Interviewer: The target is holo-[acyl-carrier-protein] synthase from Streptococcus: MIIGHGIDIESISSITEIYLKKPRFAEKVLTAAEMERFHSLNQRKQMEYLAGRWSAKEAFSKAMGTGIGKLSFLDIEFLNDSKGAPFCSKSPFPGKVWVSISHTGDLAQASIILEENHEEEPT

The starting nanobody, numbered sequentially along its chain, is: EVQLLESGGGLVQPGGSLRLSCAASGRTSGIYTMGWFRQAPGKGREFVATITWDSGNTYYGDSVKGRFTISRDNSKNTAYLQMNSLRAEDTAVYYCAAQVNRIRPDGGRYTENYWGQGTQVTVSS

Modelled complex:
């Protein structure tokens, strides 16, 4: 059963501007594991990564039914699998979290589906 | 491999209070998040509240914010949901859920999700 869905679109250049003014912004968005990946990237890919993760965590907030800025983004983590696809490795939602992140031009977009992961009814 | 045992449901009048408990047992290493969802008759399952195990951060659905409080006791692997100022609209089956972080032998990470059997909460005059 799908319990929630959220989508978010962010401007990469707007996120870049925020980051350049206050680099510690990334520390409020990215977990330690995400920050390791972020630091391994060149600056252009860093900004795409940060914008993508911000977008995914905003979409997560919308899917949970909480307002922007009410969730700690450090409680949510999106890593990449061996094929490079993002997946949720931890979150404050105790069900299944599906994530897709995409970039085109100056835009990063993410979609979140929150699903109760039951192959059998819990009753 | 994780079992969630729920308790504390029942019948209560509007304005009353109930406290739900959810105890995790089995392979509980790696529990990251526990929380509650609810399902009223003829409706979809709704997020109620969740707490992260390490940080203790709490998150609430808009319909229960300010009335419900989630807490945890890590030593007992148990989460608690204190439900105050109950309304007829809170009538539902409440399901405990847990997210457990696991590591495969190849070092890859994944999550497992577990659900309790549900407990009935009925708010009626």
């Amino acid at each position: 059963m799908i319990i929630g869905h959220g989508i978010d679109i962010e401007s990469i250049s707007s996120i870049t501007e925020i980051y350049l003014k206050k680099p510690r912004f990334a520390e409020k968005v990215l977990t330690a594991a995400e920050m390791e990946r972020f630091h391994s990237l060149n600056q252009r890919k860093q900004m795409e990564y940060l914008a993508g993760r911000w977008s995914a965590k905003e979409a997560f907030s919308k899917a949970m039914g909480t307002g922007i800025g009410k969730l700690s983004f450090l409680d949510i983590e999106f890593l990449n699998d061996s094929k490079g696809a993002p997946f949720c490795s931890k979150s404050p939602f105790p069900g299944k979290v599906w994530v897709s992140i995409s970039h085109t031009g100056d835009l990063a977009q993410a979609s979140i589906i929150l699903e109760e992961n039951h192959e059998e009814e819990p009753t | 491999e994780v079992q969630l045992l729920e308790s504390g449901g029942g019948l209560v009048q509007p304005g009353g209070s109930l406290r739900l408990s959810c105890a995790a047992s089995g392979r509980t290493s790696g529990i990251y998040t526990m929380g509650w969802f609810r399902q009223a008759p003829g409706k979809g399952r709704e997020f109620v509240a969740t707490i992260t195990w390490d940080s203790g951060n709490t998150y609430y659905g808009d319909s229960v914010k300010g009335r419900f409080t989630i807490s945890r006791d890590n030593s007992k692997n148990t989460a608690y949901l204190q439900m105050n100022s109950l309304r007829a609209e809170d009538t539902a089956v409440y399901y405990c859920a847990a997210q457990v972080n696991r590591i495969r032998p190849d070092g890859g990470r994944y999550t497992e999700n577990y659900w309790g059997q549900g407990t009935q909460v009925t708010v009626s005059s």

Designer: All structures and binding effects here come from computation, not measurement.

Interviewer: The first trial is T52→N, in the binder's CDR2. How does it fare?

Designer: It is predicted to be harmful. Threonine rests against the target's D75 and P92, while the asparagine variant has no reliable placement. Losing threonine's compact, branched shape may spoil that fit.

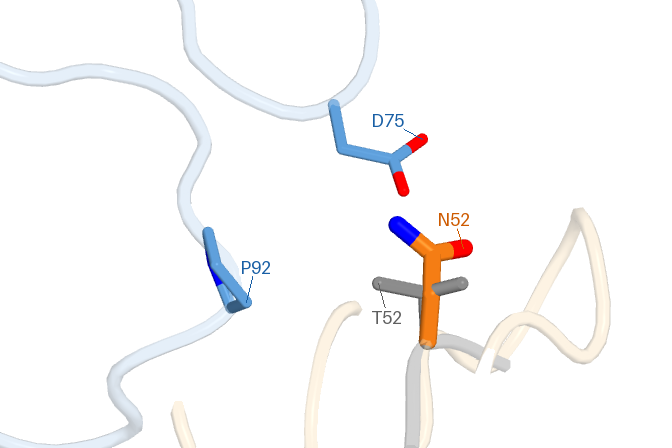
T52→N beside target D75 and P92, with the old side chain gray, the new one orange and target residues blue. Throughout, dashed lines are the polar contacts of just the one model drawn; only those that persist from model to model count as bonds in the text.

Interviewer: What about N101→H, in CDR3?

Designer: That replacement is also predicted to be harmful. Asparagine only grazes the target's S89 and K90, so the old contacts explain little. Histidine's ring may be too bulky, though its position is uncertain.

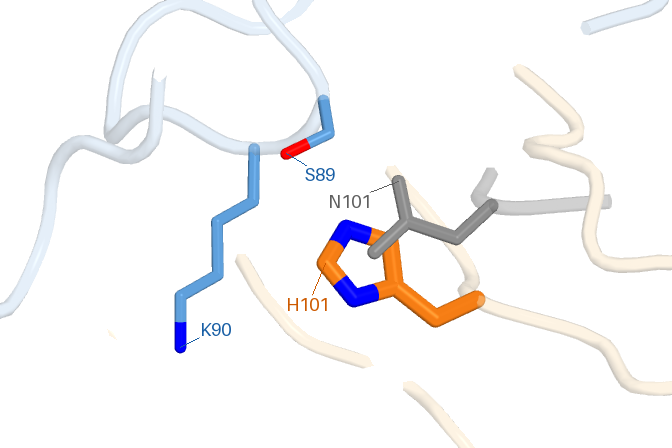
N101→H with target S89 and K90.

Interviewer: And Y59→K, in CDR2?

Designer: The prediction is strongly harmful. Tyrosine lies against the target's L71, D75 and P92, and hydrogen-bonds to D75 and the S72 backbone. Lysine gives no dependable binding geometry. Its charge might suit D75, but a flexible chain probably cannot replace a ring that both fills space and positions a hydroxyl.

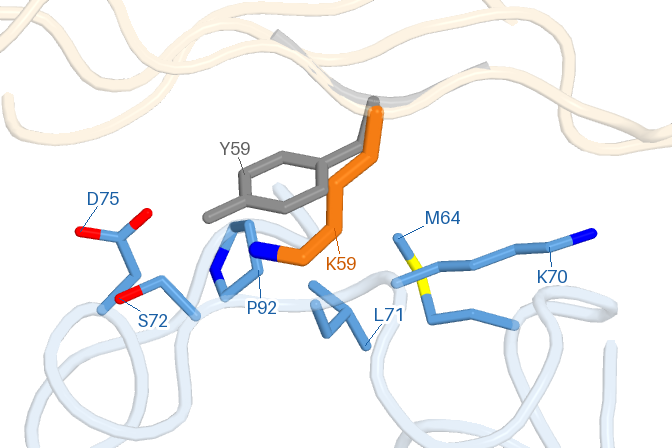
Y59→K overlaid on the parent's pose, with target L71, S72, D75 and P92.

Interviewer: What does T52→Y do?

Designer: It is predicted to be very harmful, and the complex becomes uncertain. Where threonine fits against the target's D75 and P92, there is probably no room for an aromatic ring.

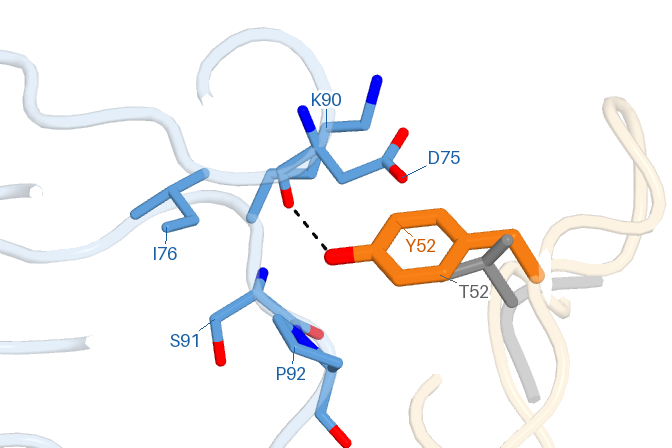
T52→Y with target D75, K90, S91 and P92.

Interviewer: And T52→S?

Designer: Harmful, by the prediction, though less so than tyrosine. No trustworthy pose emerges. Serine keeps the hydroxyl but lacks threonine's methyl, suggesting that the methyl matters beside the target's D75 and P92.

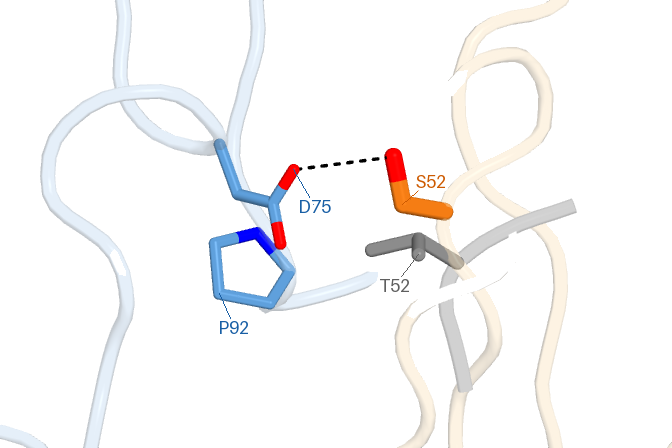
T52→S with target D75 and P92.

Interviewer: Also in CDR2, how does T50→L fare?

Designer: It is expected to be very harmful. Threonine touches the target's P92 and hydrogen-bonds to its backbone. Leucine, which cannot be placed reliably, is larger and has no hydroxyl to offer.

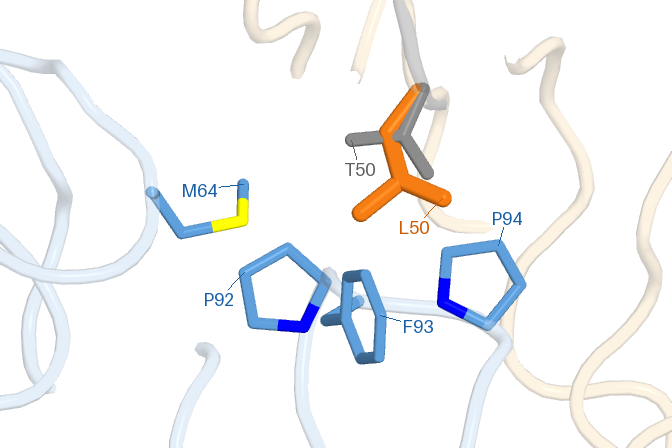
T50→L overlaid on the parent's pose, with target M64, P92, F93 and P94.

Interviewer: What about T50→I?

Designer: Again the prediction is strongly harmful, with the binding mode unresolved. Isoleucine keeps threonine's branching, so that alone seems insufficient. The spot beside the target's P92 probably needs small size, a hydroxyl, or both.

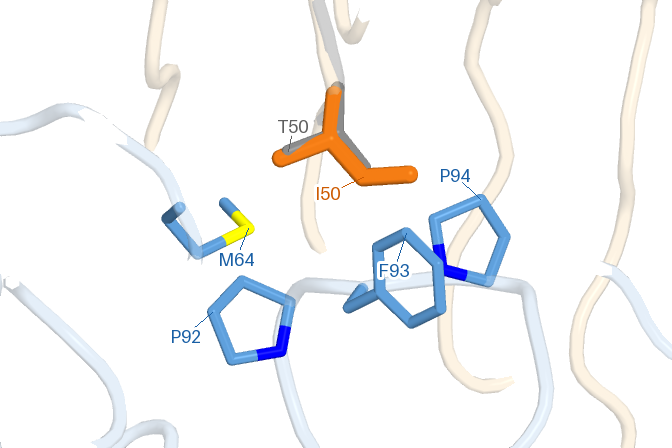
T50→I overlaid on the parent's pose, with target M64, P92, F93 and P94.

Interviewer: Next is N113→D, in CDR3.

Designer: This is predicted to be very harmful. Asparagine sits against the target's G95 and hydrogen-bonds to the backbone of P94 and G95. The variant's pose is uncertain, but aspartate lacks the amide's hydrogen donor, and its negative charge would suit backbone carbonyls poorly.

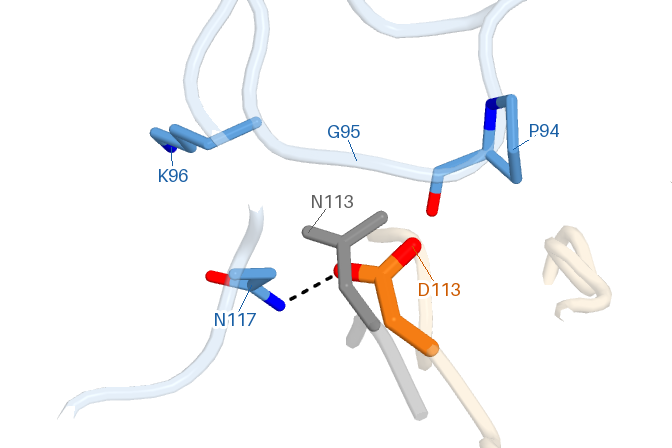
N113→D with target P94, G95, K96 and N117.

Interviewer: And A97→L, at the base of CDR3?

Designer: A strongly harmful replacement, as computed. Alanine already reaches the target's P94, and leucine leaves no convincing arrangement. The extra bulk may push the proline away.

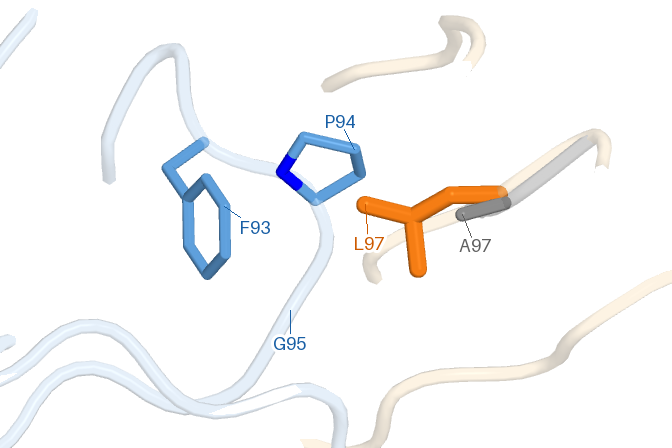
A97→L overlaid on the parent's pose, with target F93, P94 and G95.

Interviewer: What happens with G35→I, in CDR1?

Designer: It is predicted to be very harmful. Glycine only brushes the target's P94, and the isoleucine variant has no settled pose. The absence of a side chain may be what leaves room for that proline.

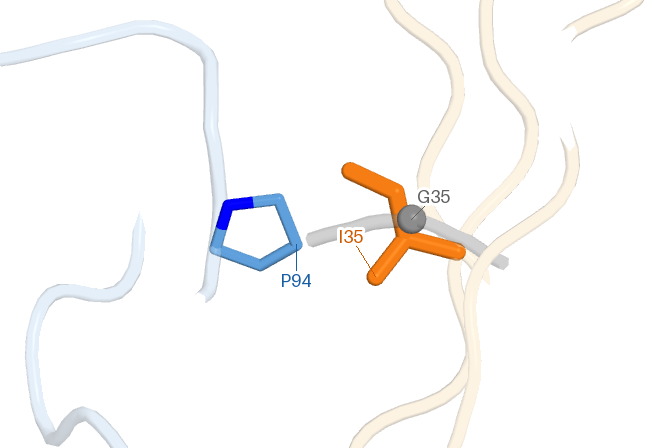
G35→I with target P94.

Interviewer: How does N101→T fare?

Designer: It is predicted to be helpful, and becomes the new parent. Where asparagine skimmed the target's S89 and K90, threonine hydrogen-bonds to the S89 backbone. A short polar side chain seems better placed for this than asparagine or histidine.

Elsewhere, the binder's F47 and Y59 gain contact with target I68, and binder D62 with target G67. Binder K65 also no longer sits near the like-charged target K70. These shifts may contribute.

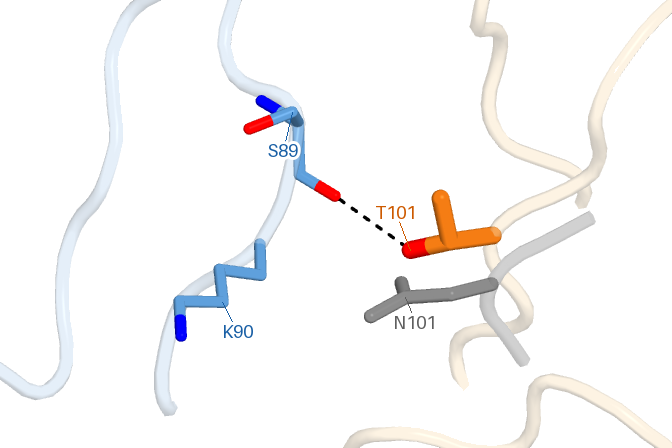
N101→T with target S89 and K90.

Interviewer: On that parent, what does Y32→D do in CDR1?

Designer: The predicted effect is very harmful. Tyrosine lies along the target's K90 and S91 and hydrogen-bonds to the D75 backbone. Aspartate, whose placement is unclear, probably lacks the reach and brings negative charge toward D75.

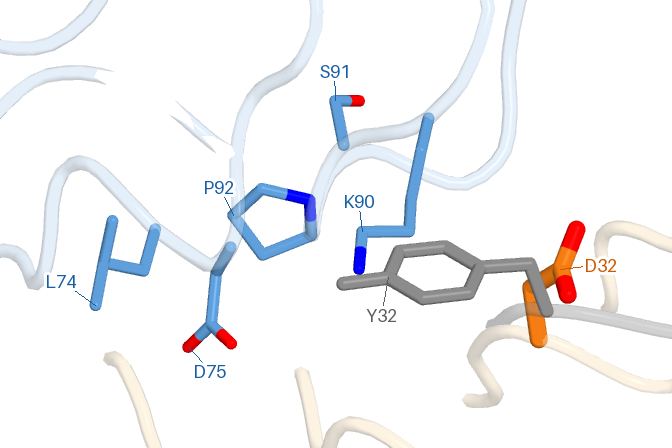
Y32→D with target L74, D75, K90, S91 and P92.

Interviewer: And D54→Y, in CDR2?

Designer: That is also computed to be very harmful. In this parent, aspartate forms a salt bridge with the target's K90. Tyrosine gives no reliable complex, perhaps because it removes the charge pairing while adding bulk.

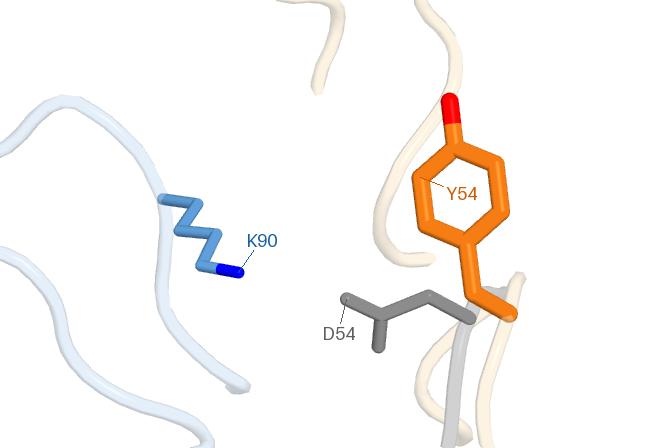
D54→Y overlaid on the parent's pose, with target K90.

Interviewer: What about Y59→L?

Designer: It is predicted to be strongly harmful, and its pose is doubtful. Tyrosine now contacts the target's I68 as well as L71, D75 and P92. Leucine is hydrophobic but cannot make the hydrogen bonds to target S72 and D75. Together with lysine, this suggests that the position needs both ring and hydroxyl.

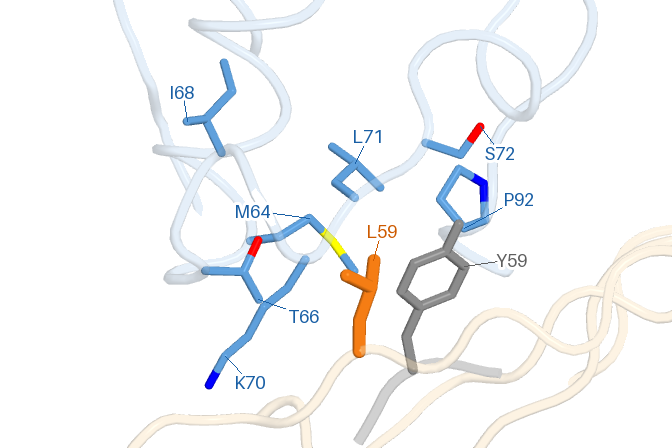
Y59→L with target I68, L71, S72 and P92.

Interviewer: How does T52→S fare on the current parent?

Designer: It is again predicted to be harmful. This time the contacts can be read: serine loses the target's P92 and scarcely reaches D75, which supports a space-filling role for threonine's methyl.

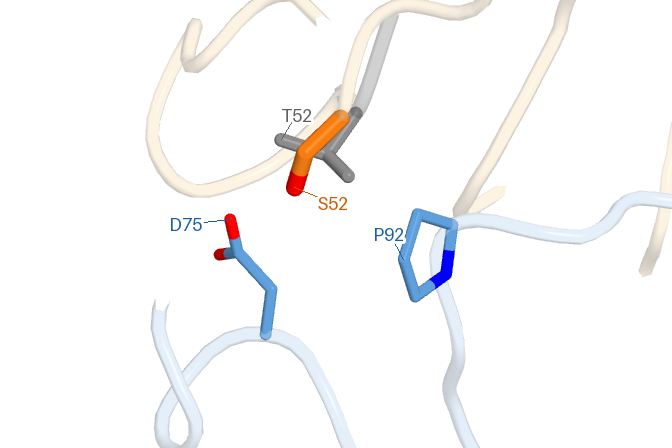
T52→S with target D75 and P92.

Interviewer: And T52→V?

Designer: This one is predicted to be helpful, and is carried forward alongside N101→T. Valine keeps contact with the target's D75 and P92, exchanging the hydroxyl for a methyl. Given asparagine, tyrosine and serine, a compact branched shape seems to matter here, with the hydroxyl dispensable.

The contacts don't fully explain the gain. Binder D62 loses target G67, while binder R109 loses target F87 and comes near the like-charged target K90.

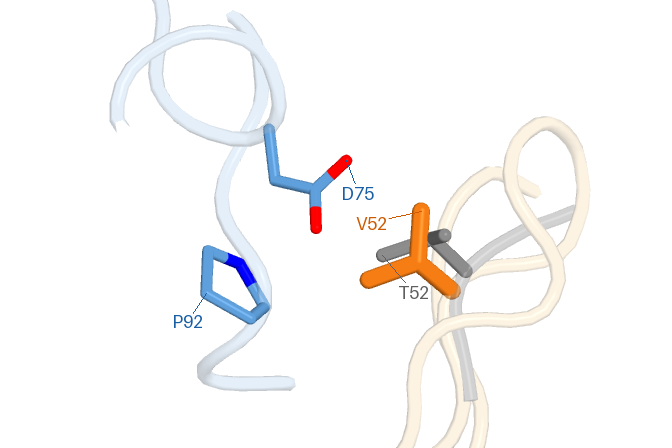
T52→V with target D75 and P92.

Interviewer: What does Q99→F do, in CDR3?

Designer: It is predicted to be very helpful, and is kept. Glutamine hydrogen-bonds to the target's S91 and the backbone of S91 and F93, and touches P94. Phenylalanine gives up those bonds but lies across target S89, K90, S91 and P94. Broad ring contact apparently outweighs them, perhaps because polar groups pay a price for leaving water.

In the framework, binder R45 gains contact and a hydrogen bond with target H118, and binder W115 hydrogen-bonds to target N117. Binder T50 stops pressing against target P92 but retains its backbone bond.

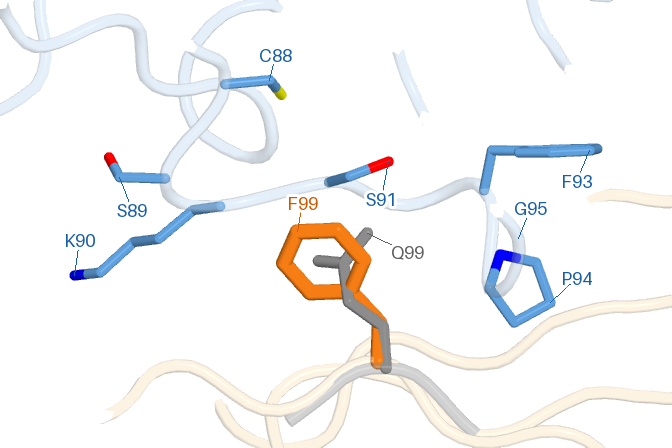
Q99→F with target S89, K90, S91, F93 and P94.

Interviewer: Which design is best overall?

Designer: The one combining N101→T, T52→V and Q99→F. It is predicted to be far better than the start, with a confidently modelled interface: EVQLLESGGGLVQPGGSLRLSCAASGRTSGIYTMGWFRQAPGKGREFVATIVWDSGNTYYGDSVKGRFTISRDNSKNTAYLQMNSLRAEDTAVYYCAAFVTRIRPDGGRYTENYWGQGTQVTVSS

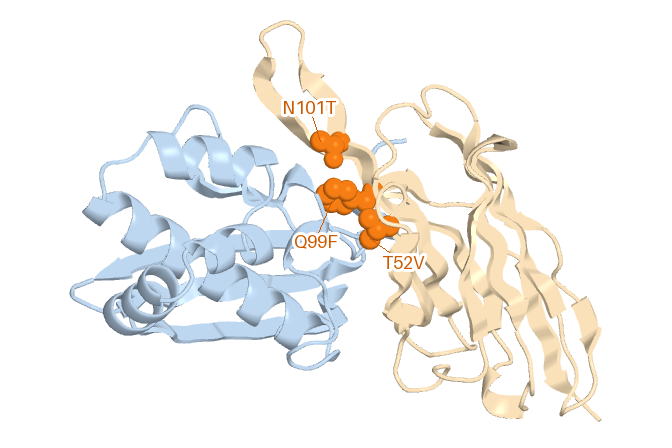
The final complex, with the target pale blue, the binder pale orange and side chains differing from the start as orange spheres.

Interviewer: What does this target want from a binder?

Designer: The predictions favor a close fit around the target's S89 to G95 stretch and around D75. On the binder, that means an aromatic ring at 99, a compact branched side chain at 52, preferably valine, and backbone hydrogen bonds from T50, T101 and N113. Tyrosines at 32 and 59 supply both broad contact and hydrogen bonds, and aspartate is preferred to tyrosine at 54.

The modelled interface also uses binder F37 and F47 against target F93, and salt bridges from binder R45 to target E116 and binder R109 to target E77, though no trial tests these.

The predictions argue against added bulk at binder positions 35, 50, 52, 97 and 101, shrinking 52 to serine, replacing Y59 with lysine or leucine, and putting negative charge at 32 or 113.